The binder, an antibody Fv, covers a surface of a bacterial PadR-family transcriptional regulator where strands, loops and helices bring nonpolar side chains together with several glutamates.

Target sequence: MPPKRDRLHGTLDALILKTLTWGPRHGYAISRWLRETSGDAIVVEEGSLYPALYRLEREGWIAAEWGITELERRARFYVLTPAGRRQLADEVEGFQRFVAAVSPILLAN

Starting design: VH: QVQLVQSGAEVKKPGASVKVSCKAFGYTFTLYLTHWVRQAPGQGLEWVGWILPKTGYTNYAQKFQGRVTMTRDTSISTAYMELSRLRSDDTAVYYCARSEYDHGWFNIWGQGTMVTVSS VL: DIQMTQSPSSVSASVGDRVTIACRASESIFSRLNWYQQRPGKAPQLLIYAASKLHSGVPSRFSGSGSGTDFTLTINSLQPEDFATYYCQQAWYIPYTFGGGTKLEIK

Here is the predicted structure of the unmutated complex.
């Protein structure tokens, strides 16, 4: 069954927001974190990642700013804004309700 | 040459507030994170939060939400931490520390500011 | 929050000894583990970052290893200046958290 667009976009958006809760990250670091944390189960290609980052930035949930990397180079980092933090909380709450509703159906027997 | 210099020791009563300053020298203040870490006497280290000096965005450990405010003045390369509604268990040395944007290691530390809360 | 457990809480050793200090995270932090040295009355100083990389100016007798949840700091051929308290710290997820510390004392 193909996933619905809203669930796919909302899930990726929430994952990106969650990744940024621990601090600023550049785009590649976001996808690497998702892959590593999920044991390679979540692989987000540039074609999905950067449109999502653009969308989140337009909503004001993330912002981009310049910072110094561990290699002493300037890079563009994404940061979670206060509005993004609230949106993440709403997304997590919605996800929890969804899982609670779906789990008894899918896991029955 | 790169260093963080903090304001002097403070003695406060319970219920008061304290504001500690941390001035950066020898690096571009707005290109690094500034963190605050505290250490109660004879105890370990506890992260309080960070501030992005360019925008002023902050992130606080949940334990301090509602009581801590971190600010900065980029024109003088100085970060501030204010802790309100002080309790005796807030007695600690408060350190500021620097990190790069893509990691949370604290490679430069201020000398520490002792805050004593006593009735 | 990610809990960091250090062991032992203290260790007595002689100059020239090899000492290892263990640090365990309550969940995987991959290689996002740092080590700090703190002398009495002083601010902590970074020794090791990213589990195994030496910070600038740190003597090569210090080394770090591990990934996931289990990490070690090793000091080869202890020197008098190494008698201090050592802290591990995870840098994977905020709030950043520290181990309880290991006090290294002269025997």
């Amino acid at each position: 069954m193909p996933p619905k667009r809203d669930r796919l976009h909302g899930t990726l958006d929430a994952l990106i927001l969650k990744t940024l809760t621990w601090g600023p990250r550049h785009g590649y670091a976001i996808s690497r974190w998702l892959r590593e944390t999920s044991g390679d189960a979540i692989v987000v290609e540039e074609g999905s990642l950067y449109p999502a980052l653009y969308r989140l930035e337009r909503e004001g949930w993330i912002a981009a700013e310049w910072g110094i990397t561990e290699l002493e180079r300037r890079a563009r980092f994404y940061v979670l804004t206060p509005a993004g933090r609230r949106q993440l909380a709403d997304e997590v709450e919605g996800f929890q309700r969804f899982v609670a509703a779906v789990s008894p159906i899918l896991l029955a027997n | 040459q790169v260093q963080l210099v903090q304001s002097g020791a403070e003695v406060k009563k319970p219920g008061a507030s304290v504001k500690v300053s941390c001035k950066a020298f020898g690096y571009t203040f707005t290109l690094y994170l500034t963190h605050w870490v505290r250490q109660a006497p004879g105890q370990g280290l506890e992260w309080v939060g960070w501030i992005l000096p360019k925008t002023g965005y902050t992130n606080y450990a949940q334990k301090f939400q509602g009581r801590v405010t971190m600010t900065r003045d980029t024109s003088i390369s100085t970060a501030y931490m204010e802790l309100s509604r002080l309790r005796s268990d807030d007695t600690a040395v408060y350190y500021c520390a620097r990190s790069e944007y893509d990691h949370g290691w604290f490679n430069i530390w201020g000398q520490g500011t002792m805050v004593t809360v006593s009735s | 929050d990610i809990q960091m457990t250090q062991s032992p809480s203290s260790v007595s050793a002689s100059v020239g000894d090899r000492v290892t200090i263990a640090c365990r995270a309550s969940e995987s932090i991959f290689s996002r583990l740092n080590w700090y040295q703190q002398r009495p009355g002083k601010a902590p100083q970074l020794l090791i970052y990213a589990a195994s990389k030496l910070h600038s100016g740190v003597p090569s007798r210090f080394s770090g290893s591990g990934s996931g949840t289990d990490f070690t700091l090793t000091i080869n051929s202890l020197q008098p200046e190494d008698f201090a308290t050592y802290y591990c710290q995870q840098a994977w997820y905020i709030p950043y958290t520290f181990g309880g510390g290991t006090k290294l004392e002269i025997k």

Numbering runs sequentially along each chain, without an antibody scheme. Structures and outcomes alike are computed, not measured. Each design makes one swap in the template, meaning the best design so far.

## Design 1

Q: Evaluate heavy p.Tyr57Phe: better predicted binder, worse, or equivalent?

A: Far worse. The CDR-H2 tyrosine rests against target Val79, Thr81 and Pro82, while phenylalanine yields no reliable complex. The hydroxyl seems important, though these contacts don't show why.

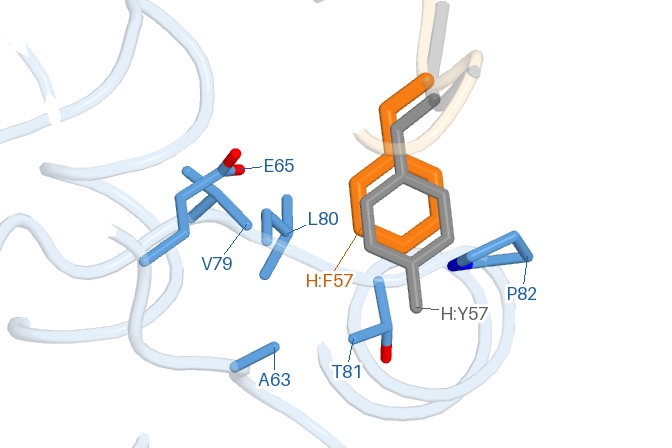
Heavy p.Tyr57Phe, old side chain gray and new orange, with target Val79, Thr81 and Pro82 in blue. These views use one predicted model apiece and draw its polar contacts as dashes; the text goes by what most predictions agree on, which may be fewer bonds.

## Design 2

Q: What is the predicted binding consequence of light p.Ile94Leu?

A: Negligible. In CDR-L3, isoleucine touches target Thr21 and Trp22, and leucine keeps only Trp22. The template stays.

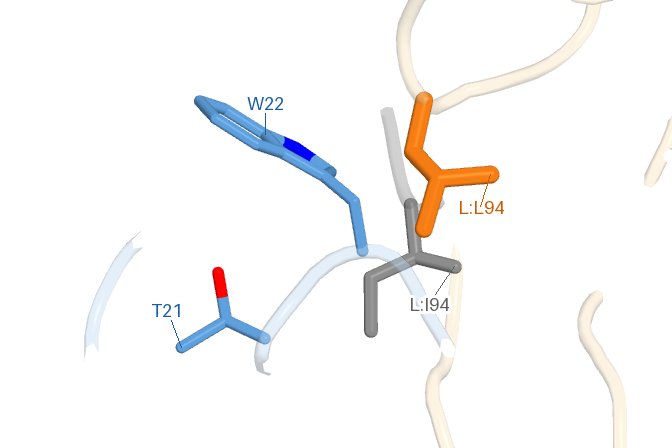
Light p.Ile94Leu beside target Thr21 and Trp22.

## Design 3

Q: After heavy p.Asn59Tyr, how well is the antibody expected to bind?

A: Far less well. The CDR-H2 asparagine hydrogen-bonds to the backbone of target Thr21. With tyrosine, placement becomes uncertain, perhaps because a large ring cannot replace that short polar link.

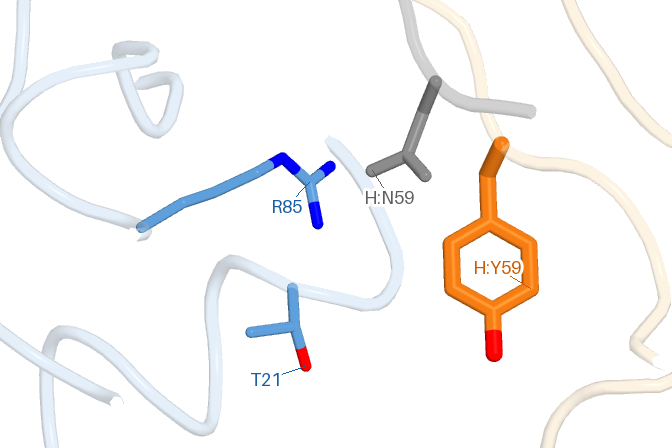
Heavy p.Asn59Tyr with target Thr21 and Arg85.

## Design 4

Q: Which way is heavy p.Leu31Phe predicted to shift affinity?

A: Sharply downward. The CDR-H1 leucine lies against target Ile68, and their backbones share a hydrogen bond. Phenylalanine gives no dependable arrangement; its ring may crowd that pairing.

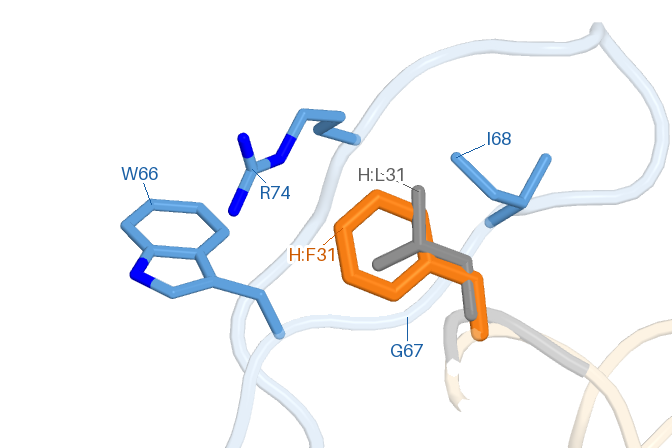
Heavy p.Leu31Phe near target Trp66, Ile68 and Arg74.

## Design 5

Q: Does heavy p.Asp102Trp make a better, worse or equivalent modelled binder?

A: Much worse. The CDR-H3 aspartate touches target Thr69 and Phe77 and hydrogen-bonds to the Glu70 backbone. Tryptophan, plausibly too bulky here, leaves the complex unresolved.

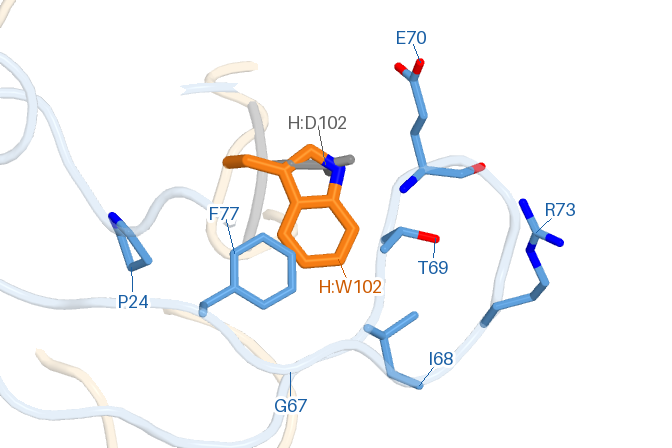
Heavy p.Asp102Trp overlaid on the template's pose, with target Thr69, Glu70 and Phe77.

## Design 6

Q: Briefly, what is the computed binding consequence of light p.Ile94Trp?

A: Steep decline. Isoleucine's fit against target Thr21 and Trp22 gives way to uncertain placement. Since leucine is tolerated, size may be the problem.

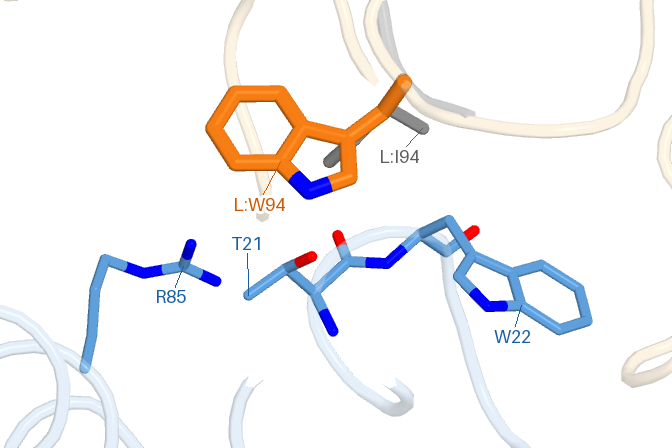
Light p.Ile94Trp overlaid on the template's pose, with target Thr21 and Trp22.

## Design 7

Q: After light p.Tyr93Phe, how good is predicted binding?

A: Far poorer. This CDR-L3 tyrosine leans on target Trp22, and without its hydroxyl no trustworthy complex emerges. That contact alone doesn't explain the loss.

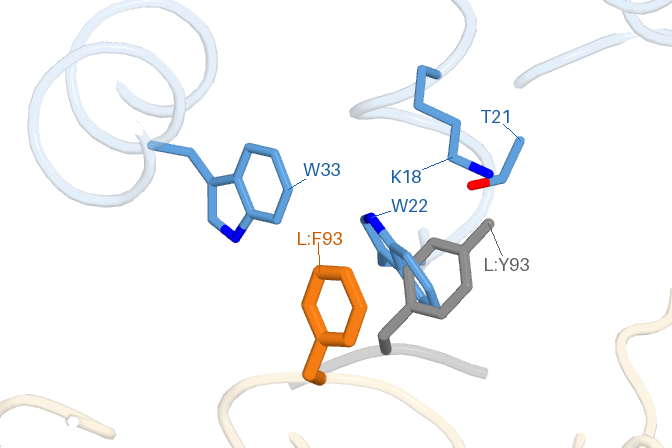
Light p.Tyr93Phe near target Trp22 and Trp33.

## Design 8

Q: In which direction does heavy p.Thr55Ser move predicted affinity?

A: Upward. In CDR-H2, threonine only grazes target Glu65, whereas serine hydrogen-bonds to it, although heavy Tyr101 stops packing against that glutamate. Shedding the methyl may free the hydroxyl to face the carboxylate. This design becomes the template.

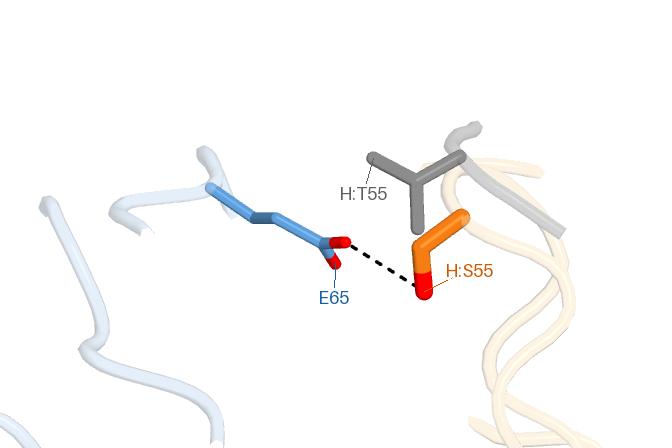
Heavy p.Thr55Ser beside target Glu65.

## Design 9

Q: Evaluate heavy p.Asp102Asn: is computed binding better, worse, or equivalent?

A: Worse. Asparagine still touches target Thr69 and Phe77 but loses the Glu70 backbone bond, which may need the carboxylate as a stronger acceptor. Elsewhere, heavy Asn59 loses a hydrogen bond to target Arg85, while heavy Leu52 and light Ile94 gain contact with target Glu65 and Thr21, respectively.

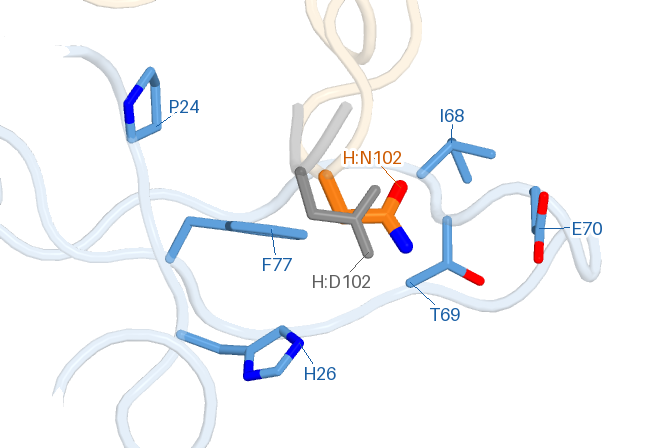
Heavy p.Asp102Asn with target Thr69, Glu70 and Phe77.

## Design 10

Q: Which word describes the predicted binding consequence of heavy p.Glu100Thr?

A: Improvement. The CDR-H3 glutamate touches target Ile68, Thr69 and Glu70; threonine keeps the first two. Removing a negative charge beside Glu70 probably eases repulsion. Although heavy Asn59 loses its bond to target Arg85, the swap joins heavy Ser55 in the template.

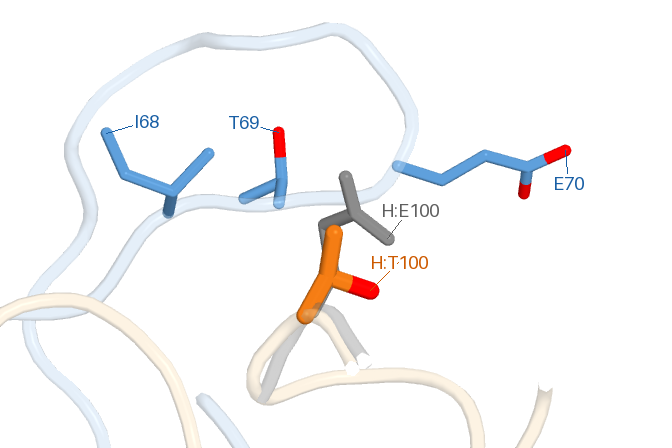
Heavy p.Glu100Thr beside target Ile68, Thr69 and Glu70.

## Design 11

Q: After light p.Ile94Phe, how well is the antibody expected to bind?

A: About as well as before. Both side chains meet target Trp22, so a single ring apparently fits without adding much. The template keeps isoleucine.

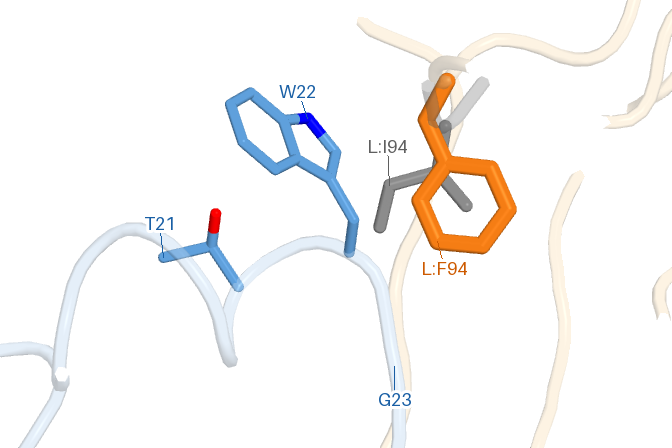
Light p.Ile94Phe near target Thr21, Trp22 and Gly23.

## Design 12

Q: Which way does light p.Ile94Leu shift predicted affinity in the current template?

A: Upward, and leucine is carried forward. Both residues touch target Trp22, so the contacts don't explain the gain. The same swap is neutral in Design 2, suggesting that its value depends on the surrounding sequence.

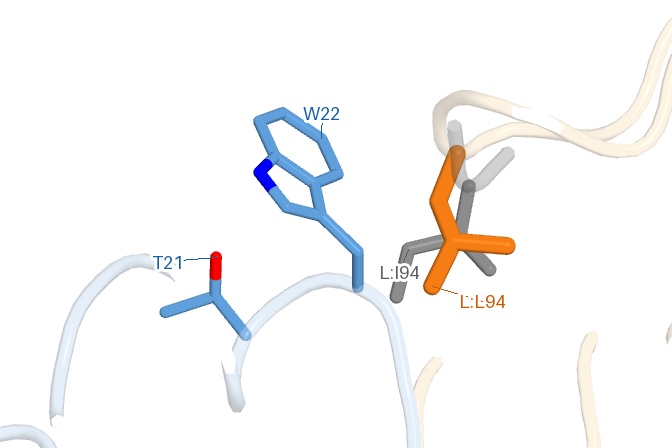
Light p.Ile94Leu with target Thr21 and Trp22.

## Design 13

Q: Evaluate light p.Phe30Gly: better modelled binder, worse, or equivalent?

A: Roughly equivalent. The CDR-L1 ring lies against target Glu36, while glycine makes no lasting contact. A nonpolar ring presumably gains little from that charged neighbour. The template stays.

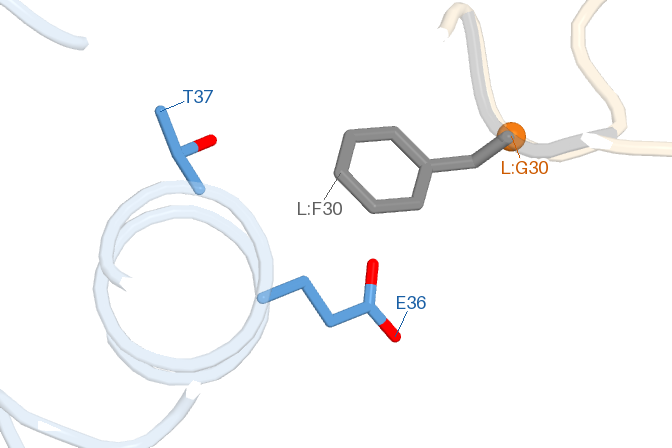
Light p.Phe30Gly near target Glu36 and Thr37.

## Design 14

Q: Briefly, what is the expected binding consequence of heavy p.Tyr101Asn?

A: Severe decline. Asparagine preserves this CDR-H3 position's contacts with target Pro24 and Phe77 and its backbone pairing with Ile68. It loses the contact with target Gly67 and the hydrogen bond to Glu65, which likely require tyrosine's reach.

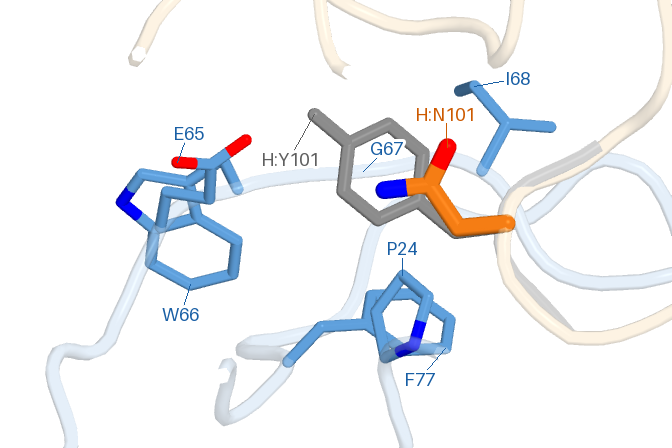
Heavy p.Tyr101Asn with target Pro24, Glu65, Gly67 and Phe77.

## Design 15

Q: After heavy p.Tyr57Arg, how good is predicted binding?

A: Poorer than before. Arginine keeps target Val79 but gives up Thr81 and Pro82, and heavy Trp50 loses contact with target Gly23. A flexible, charged chain seems to cover this patch less well than tyrosine.

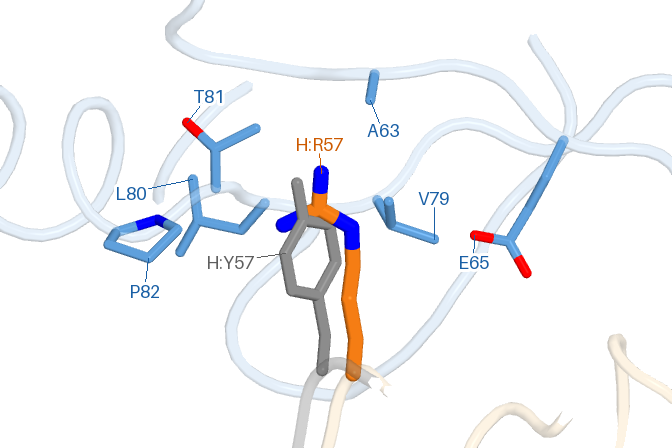
Heavy p.Tyr57Arg beside target Val79, Thr81 and Pro82.

## What this target wants

The best design is Design 12, with heavy p.Thr55Ser + heavy p.Glu100Thr + light p.Ile94Leu. It is predicted to bind far better than the start, through a confidently modelled interface.

Final sequence: VH: QVQLVQSGAEVKKPGASVKVSCKAFGYTFTLYLTHWVRQAPGQGLEWVGWILPKSGYTNYAQKFQGRVTMTRDTSISTAYMELSRLRSDDTAVYYCARSTYDHGWFNIWGQGTMVTVSS VL: DIQMTQSPSSVSASVGDRVTIACRASESIFSRLNWYQQRPGKAPQLLIYAASKLHSGVPSRFSGSGSGTDFTLTINSLQPEDFATYYCQQAWYLPYTFGGGTKLEIK

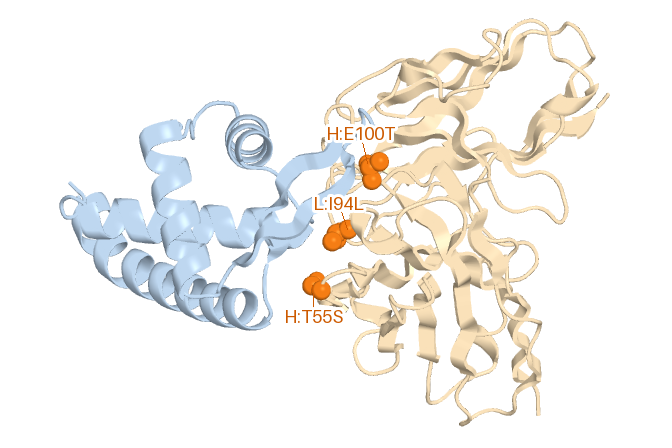
The final complex, target pale blue and binder pale orange, with side chains that differ from the start as orange spheres.

Along the target's strands and the adjoining loop, the predictions favor heavy Leu31 and Tyr101 pairing with the Ile68 backbone, and heavy Asp102 bonding to the Glu70 backbone. Near the target's glutamates they favor neutral hydroxyl side chains: heavy Ser55 and Tyr101 for Glu65, and heavy Thr100 in place of an acid.

Elsewhere, they favor heavy Tyr57 over target Val79 and Pro82, compact heavy Asn59 at the target's Thr21 backbone, and light Tyr93 with a medium-sized nonpolar neighbour, light Leu94, against target Trp22. The ring of light Phe30 appears dispensable.

The predictions argue against larger aromatics at heavy 31, 59 and 102, tryptophan at light 94, asparagine at heavy 101 or 102, arginine at heavy 57, and removing the hydroxyl from heavy Tyr57 or light Tyr93.